Side-chain replacements in a minibinder against an HNH endonuclease

Target, an HNH endonuclease or one domain of it: MKLTKIQRAELKQKFGGHCAYCGELLGDKWHADHLIAVVRDIETGKPSKPENDVIENLVPTCTACNHNKRSMSLEAWRDLLAHYRDVQVIRDCSQVRHLVRFGLVKFIQEPIVFYFEKMGIPEAILEAERHG

Starting binder, 68 residues: MLEGLYRDARELARKIAKEPDKKKRDKYEFYAYRLFDAFAFLYLEQGLISEEEFKSAMREAKRIFYGN

Predicted complex (target, then binder):
């Protein structure tokens, strides 16, 4: 989908100028990302609803989150992020262990919650991503 | 800057290699590779490495975790 200059400016401000995922303030470089990937049937992996290529399904993202998420579904990406915390061998980086040992960093055992989820994205859209 | 990232990656790869379950090893290698990618990309975005250095780092990460 191609956005007009006005539509793009509005999209950037959708969450107060913050990245939809990590919540950091967006700079000049940022990306429009489909919250529900341009409609894939989760069972087959094929597009099933191209009509979801609409501005309501777009969120503004920083370059780091856009790069890290790529084409993953939101739930697959949530699982990836959780595994960085939950898998001991992954946590066993010497620098991270040092920071944890001295209490400079703590792993938070709460669910991964993206910024847009805190800001009240319509539940119907969020449920469609989970089922869809 | 990349030397610390390589050192951590090599240590992690050695620890993953000790896991006897191949399905777990494959999954942990994927997680480790994606974590490396996330850190290396931040270095690129901060101007601490060039695009060519980033590409070279990702080739090295493939060698560290996948042997290629």
């Amino acid at each position: 989908m191609k956005l007009t200059k006005i539509q793009r400016a509005e999209l950037k401000q959708k969450f107060g100028g913050h990245c939809a995922y990590c919540g950091e303030l967006l700079g000049d470089k940022w990306h429009a990302d489909h919250l529900i990937a341009v409609v894939r049937d989760i069972e087959t992996g094929k597009p099933s609803k191209p009509e979801n290529d609409v501005i309501e399904n777009l969120v503004p993202t920083c370059t780091a989150c856009n790069h890290n998420k790529r084409s993953m579904s939101l739930e697959a990406w949530r699982d990836l992020l959780a595994h960085y915390r939950d898998v001991q061998v992954i946590r066993d980086c010497s620098q991270v262990r040092h920071l944890v040992r001295f209490g400079l960093v703590k792993f938070i055992q709460e669910p991964i919650v993206f910024y847009f989820e805190k800001m009240g994205i319509p539940e119907a859209i969020l449920e469609a991503e989970r089922h869809g | 800057m990349l030397e610390g990232l390589y050192r951590d990656a090599r240590e992690l790869a050695r620890k993953i290699a000790k896991e006897p379950d191949k399905k777990k090893r494959d999954k942990y290698e994927f997680y480790a590779y994606r974590l490396f990618d996330a850190f290396a990309f931040l270095y690129l975005e901060q101007g601490l490495i060039s695009e060519e250095e980033f590409k070279s780092a990702m080739r090295e990460a493939k060698r560290i975790f996948y042997g290629n």

The site is a mostly helical stretch of the target running from Thr63 to Arg97. Helix 1 of the starting binder lies against target Val89, Ile90, Cys93 and Ser94. Helix 2 crosses target Leu80, His83 and Tyr84 and continues toward Arg70, His67, Ala64 and Thr63.

All structures and binding effects here are computed rather than measured, and may be mistaken. Each candidate makes one or two replacements in the current lead, meaning the best binder so far, and is compared with it.

1. Arg34Lys and Glu45Tyr, both in helix 2, together rank far lower than the starting design. Binder Arg34 hydrogen bonds to the backbone of target Asn68 and rests on Leu80, though it also sits near the like charge of Arg70. Binder Glu45 hydrogen bonds to target Thr63. The candidate has no reliable bound structure, so its new contacts cannot be read, and the loss cannot be assigned to either replacement. The starting design remains the current lead.

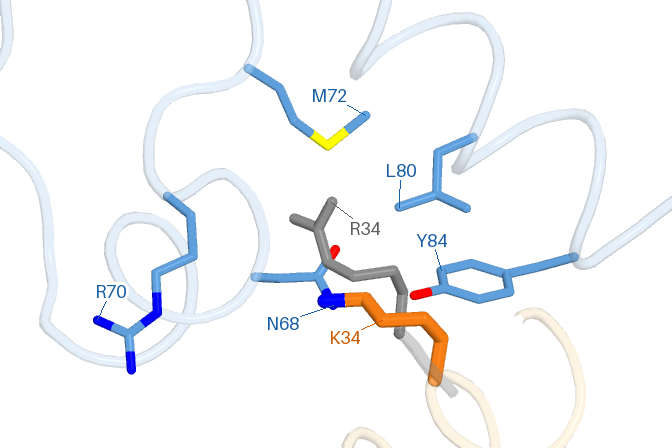
Arg34Lys near target Asn68, Arg70 and Leu80, with the old side chain in gray, the new one in orange and target residues in blue. Throughout, dashed lines are the polar contacts of just the one model drawn; the description keeps to bonds found in a majority of the models.

2. With Leu12Lys in helix 1, the binder is predicted to bind more tightly. The leucine packs against target Val89 and Ile90, whereas the lysine hydrogen bonds to the backbone of Ile90. Its long chain ends in an amine, which plausibly lets it reach a carbonyl that leucine cannot satisfy. Elsewhere, binder Asp8 gains a hydrogen bond to the backbone of target Ser94, binder Lys27 forms a salt bridge with target Asp79, and binder Tyr28 meets target Ile90. Binder Tyr31 loses its hydrogen bond to target His83. The benefit may therefore be spread across the interface. Lys12 is carried forward.

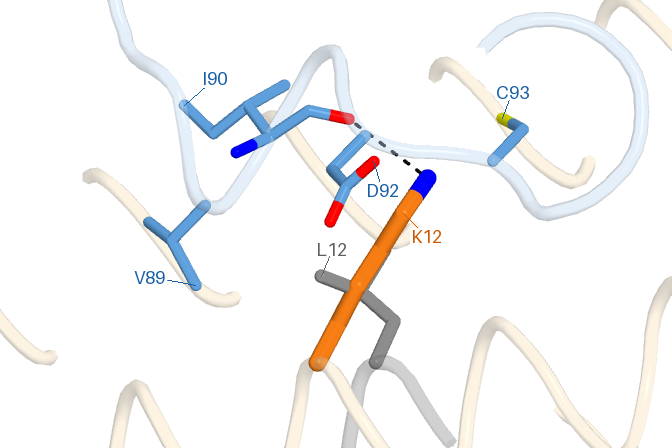
Leu12Lys beside target Val89, Ile90 and Asp92.

3. Asp37Glu, in helix 2, comes out behind in the prediction. Glutamate keeps the salt bridge with target Arg70 and still lies against His67, but it loses the aspartate's hydrogen bond to that histidine. Farther along the helix, binder Phe41 leaves target Ala64 and binder Glu45 loses its bond to target Thr63. Since the charge is unchanged, the extra methylene probably spoils the spacing at this end of the interface. Asp37 stays.

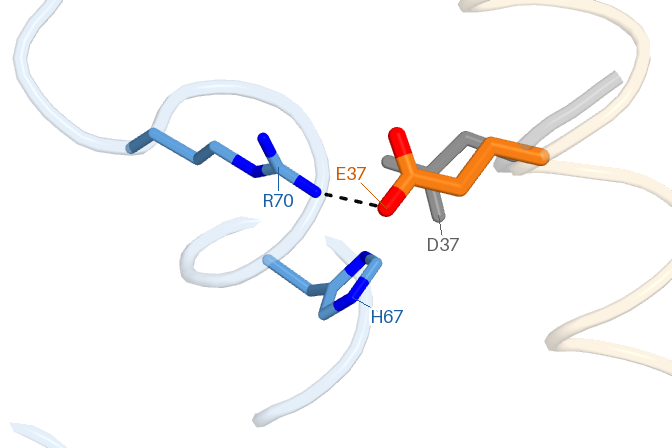
Asp37Glu with target His67 and Arg70.

4. The calculation favors Tyr31Ile, in helix 2. In the current lead, the tyrosine hydrogen bonds to target Asp79 and packs against Asp79, Leu80, His83 and Ile90. Isoleucine gives up Asp79, keeps the others and adds target Tyr84. A compact, branched hydrocarbon appears to fit this largely nonpolar patch better than a long ring with a hydroxyl. The neighbors also adjust: binder Lys12 trades its bond to target Ile90 for packing on Val89, binder Tyr28 leaves that valine, and binder Lys27 exchanges its salt bridge for a hydrogen bond to target His83. Ile31 joins the current lead.

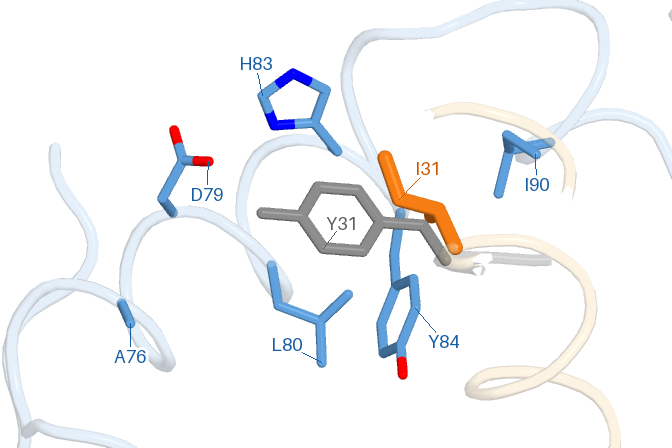
Tyr31Ile among target Asp79, Leu80, His83, Tyr84 and Ile90.

5. The pair Lys15Asp in helix 1 and Phe39Gln in helix 2 is predicted to bind more weakly. Binder Lys15 lies on target Val89 and forms a salt bridge with Asp92. Aspartate retains the valine contact but loses the bridge, bringing a negative charge near an acidic residue. That is a reasonable explanation, but the second replacement may also matter. Although neither residue at binder position 39 makes lasting contact with the target here, losing a ring could affect the binder's own packing. Neither replacement is kept.

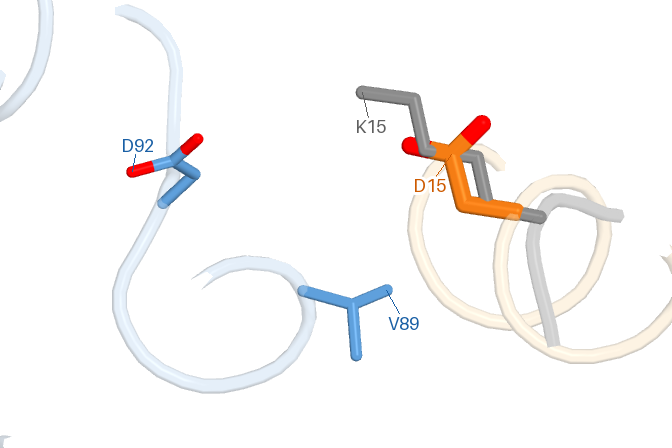
Lys15Asp next to target Val89 and Asp92.

6. Arg34Thr, in helix 2, ranks higher. The binder's arginine bonds to the backbone of target Asn68 and touches Leu80, but holds its positive charge close to target Arg70. Threonine gives up the Asn68 and Leu80 contacts and packs against Arg70 without repulsion. It also hydrogen bonds to target Tyr84, which the arginine engages through its backbone, and binder Phe30 now reaches target Met72. Relief of charge repulsion and a closer fit for a small side chain are both likely contributors. This candidate becomes the current lead.

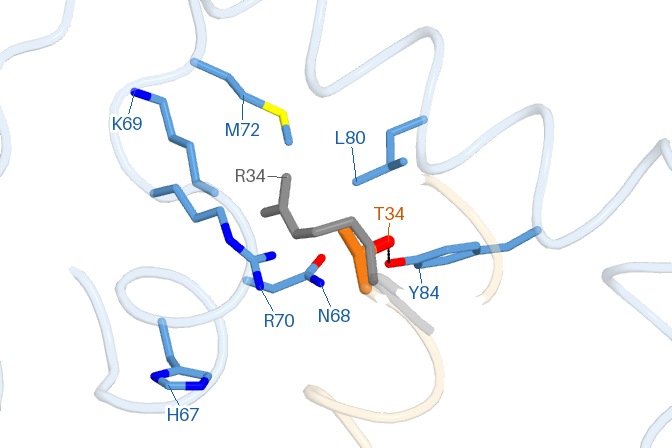
Arg34Thr with target Asn68, Arg70, Met72, Leu80 and Tyr84.

7. Ile16Ala, in helix 1, is strongly disfavored by the calculation. The isoleucine packs against target Val89, and with alanine the prediction no longer settles on a dependable complex. A methyl group is probably too short to cover the valine, and the lost bulk may also loosen the packing between the binder's helices. The current lead keeps Ile16.

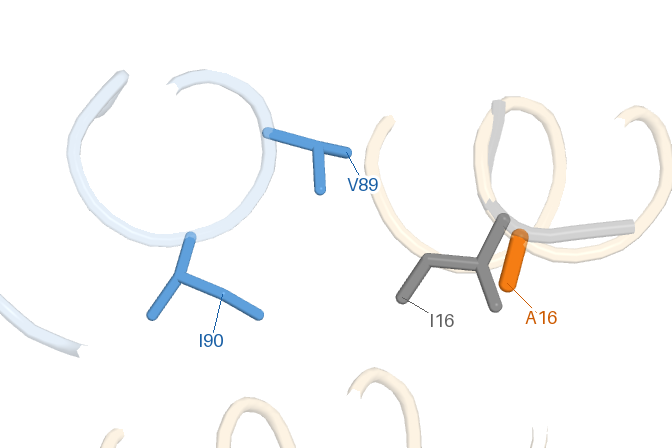
Ile16Ala near target Val89 and Ile90, with the candidate overlaid on the current lead's pose.

8. Phe54Tyr and Lys62Glu, both in helix 3, leave the ranking essentially unchanged. Binder Phe54 only grazes target His67, while the tyrosine's added hydroxyl hydrogen bonds to it. Binder position 62 has no persistent target contact with either charge. The new bond may be worth little, or the charge reversal may offset it; this candidate cannot distinguish the two. The current lead is retained.

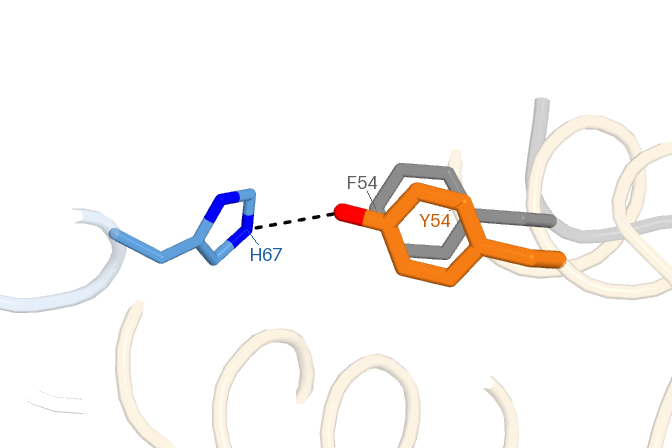
Phe54Tyr beside target His67.

9. Phe41Glu, in helix 2, falls far behind in the prediction. The phenylalanine ring spans target Thr63, Ala64 and His67, a helical face that offers a surface to pack on. With glutamate, the binder's placement becomes uncertain. The likely cost is twofold: a broad nonpolar contact disappears, and a charged group arrives where it would be partly shielded from water. Phe41 stays.

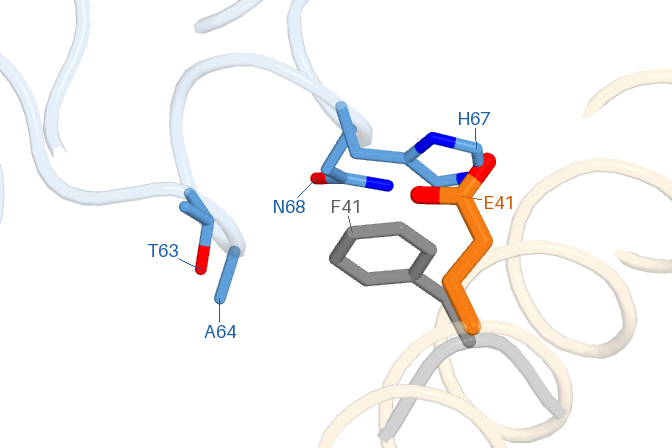
Phe41Glu against target Thr63, Ala64, His67 and Asn68, with the candidate overlaid on the current lead's pose.

10. Ala32Gln, in helix 2, is predicted to bind much more weakly. The alanine makes only glancing contact with target Ile90, yet the glutamine candidate yields no trustworthy bound arrangement. So light a contact does not itself explain the loss. One possibility is that the position has too little room for a longer side chain. The replacement is dropped.

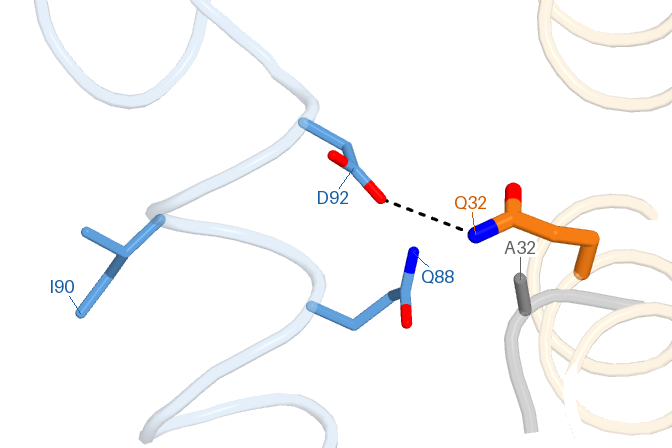
Ala32Gln near target Gln88, Ile90 and Asp92.

11. Leu35Met, in helix 2, ranks about level with the current lead. Both side chains pack against target Tyr84 and Ile90. The methionine candidate adds a hydrogen bond from its backbone to Tyr84, and binder Thr34 touches target Leu80, but these bring no clear advantage. The patch seems to accept either nonpolar side chain of this size. Leu35 is retained.

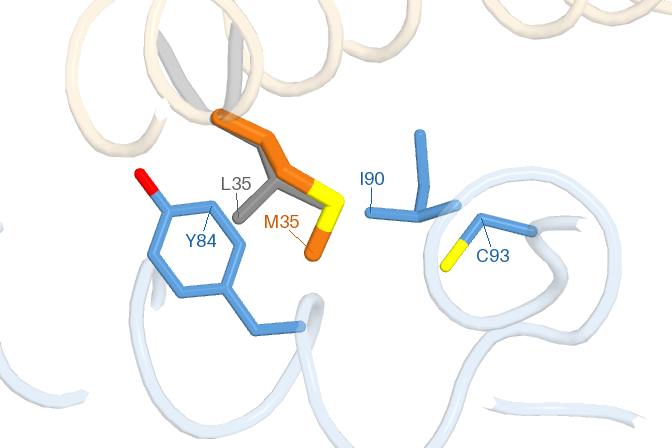
Leu35Met with target Tyr84, Ile90 and Cys93.

12. The calculation heavily disfavors Asp37Phe, in helix 2. Aspartate hydrogen bonds to target His67 and pairs with Arg70. A phenyl ring can form neither that bond nor that salt bridge, and no well-defined complex emerges. Together with the milder loss for glutamate, this suggests that the position needs both a negative charge and a short reach. Asp37 again stays.

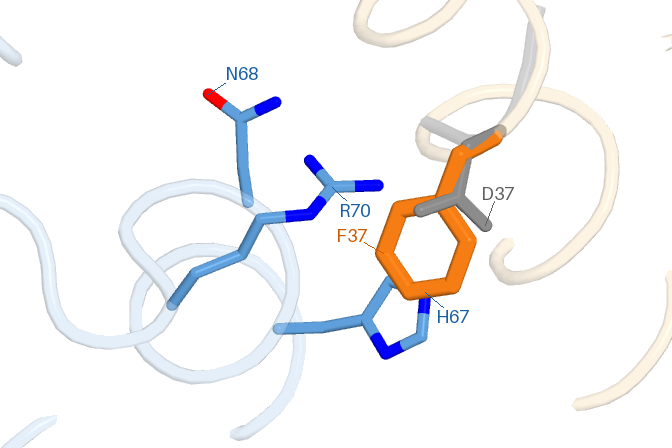
Asp37Phe near target His67, Asn68 and Arg70, with the candidate overlaid on the current lead's pose.

13. Glu45Lys, in helix 2, ranks far lower. The glutamate hydrogen bonds to target Thr63, while the lysine candidate cannot be placed on the target with confidence. A carboxylate can accept a hydrogen bond from the threonine hydroxyl, which the charged amine of lysine cannot. Tyrosine also removes the carboxylate, so this replacement's result is consistent with candidate 1, although it does not clear Arg34Lys of a role there. Glu45 is kept.

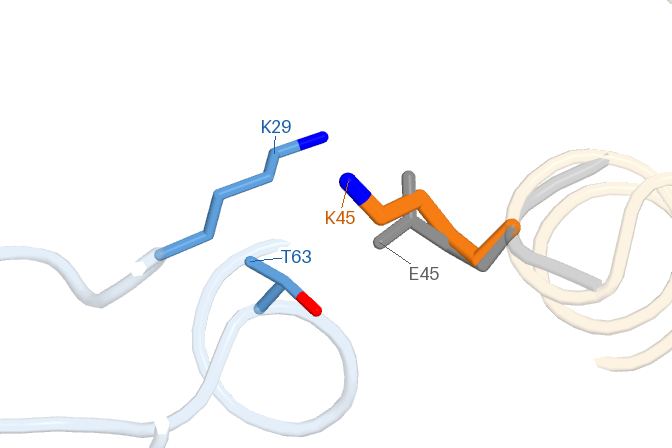
Glu45Lys near target Lys29 and Thr63, with the candidate overlaid on the current lead's pose.

14. Lys15Arg, in helix 1, makes no appreciable difference to predicted binding. Arginine lies on target Val89 and forms a salt bridge with Asp92, just as lysine does. Either long, positively charged side chain appears to serve, in keeping with the poorer result for the pair containing aspartate. The current lead keeps Lys15.

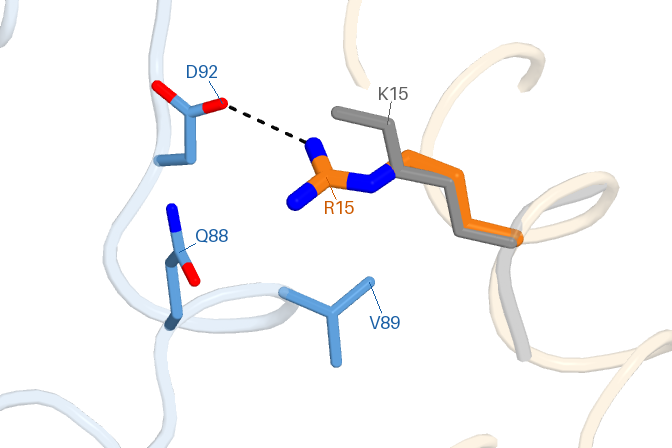
Lys15Arg beside target Val89 and Asp92.

15. Leu42Phe in helix 2, combined with Phe54Tyr in helix 3, comes out ahead in the prediction. Binder Leu42 brushes target Ala64, whereas the phenylalanine has no regular target contact. Binder Tyr54 again hydrogen bonds to target His67, and binder Thr34 gains packing against target Leu80. The same tyrosine bond brings no net gain in candidate 8, so it cannot simply be given the credit. Phe42 might help by supporting the binder's fold, but neither replacement is tested alone. Both are carried forward.

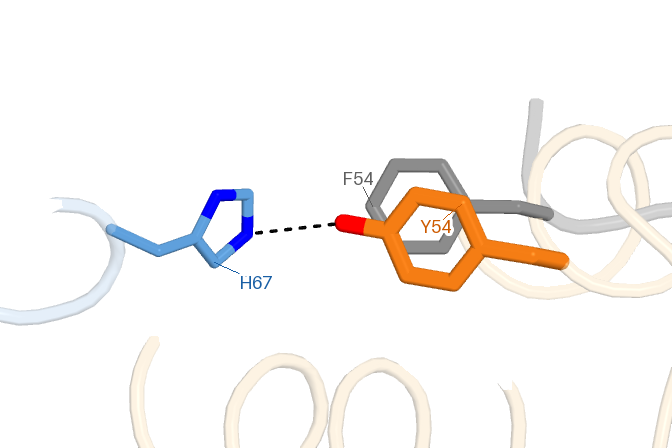
Phe54Tyr, one of this candidate's two replacements, with target His67.

16. With Ala32Leu in helix 2, the binder is predicted to bind far more weakly. Leucine loses even the alanine's light touch on target Ile90. Binder Lys27 gains a hydrogen bond to target His83, and binder Glu11 moves away from the like charge of target Asp92. However, binder Lys12 stops packing on target Ile90, and binder Ile16 leaves target Val89. Added bulk seems to shift helix 1 off this nonpolar patch. Since polar glutamine and nonpolar leucine both fare badly, size is the likelier problem. Ala32 stays.

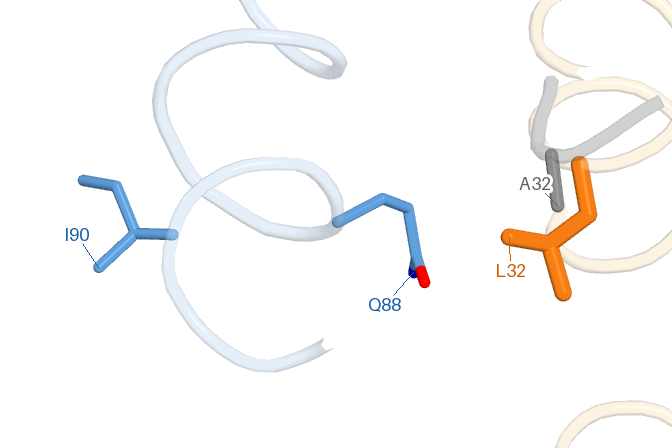
Ala32Leu near target Gln88 and Ile90.

The best design overall is candidate 15, which carries Leu12Lys, Tyr31Ile, Arg34Thr, Leu42Phe and Phe54Tyr. It ranks far higher than the starting design, and its interface is predicted with confidence.

Final binder: MLEGLYRDAREKARKIAKEPDKKKRDKYEFIAYTLFDAFAFFYLEQGLISEEEYKSAMREAKRIFYGN

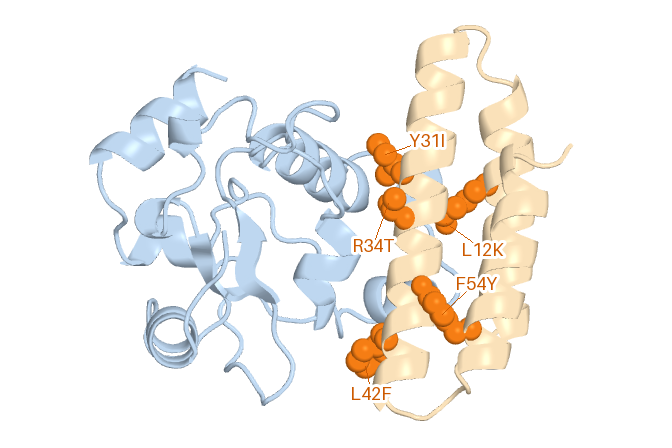
The final complex, with the target in pale blue, the binder in pale orange and the side chains that differ from the start as orange spheres.

Against this target, the predictions favor a nonpolar center with closely fitted side chains. Binder Ile31 covers target Leu80, His83, Tyr84 and Ile90, and leucine or methionine at binder position 35 serves equally well beside it. Binder Ile16 and Tyr28 cover target Val89. At the edge of this patch, the calculation prefers lysine to leucine at binder position 12, where in the final model it packs on target Val89 and Ile90 and bonds to the backbone of Ile90 and Asp92. Lysine and arginine both suit binder position 15, although the salt bridge to target Asp92 is absent from the final model.

Around target Thr63, His67 and Arg70, the predictions favor a short acid at binder position 37, a phenyl ring at 41, glutamate at 45 and a small, neutral threonine at 34. Binder Phe42 and Tyr54 are supported only as a pair. The changes to avoid, by the same calculations, are enlarging binder Ala32, trimming Ile16 to alanine, lengthening Asp37 or making it aromatic, putting an acid in place of Phe41, and reversing the charge of Glu45.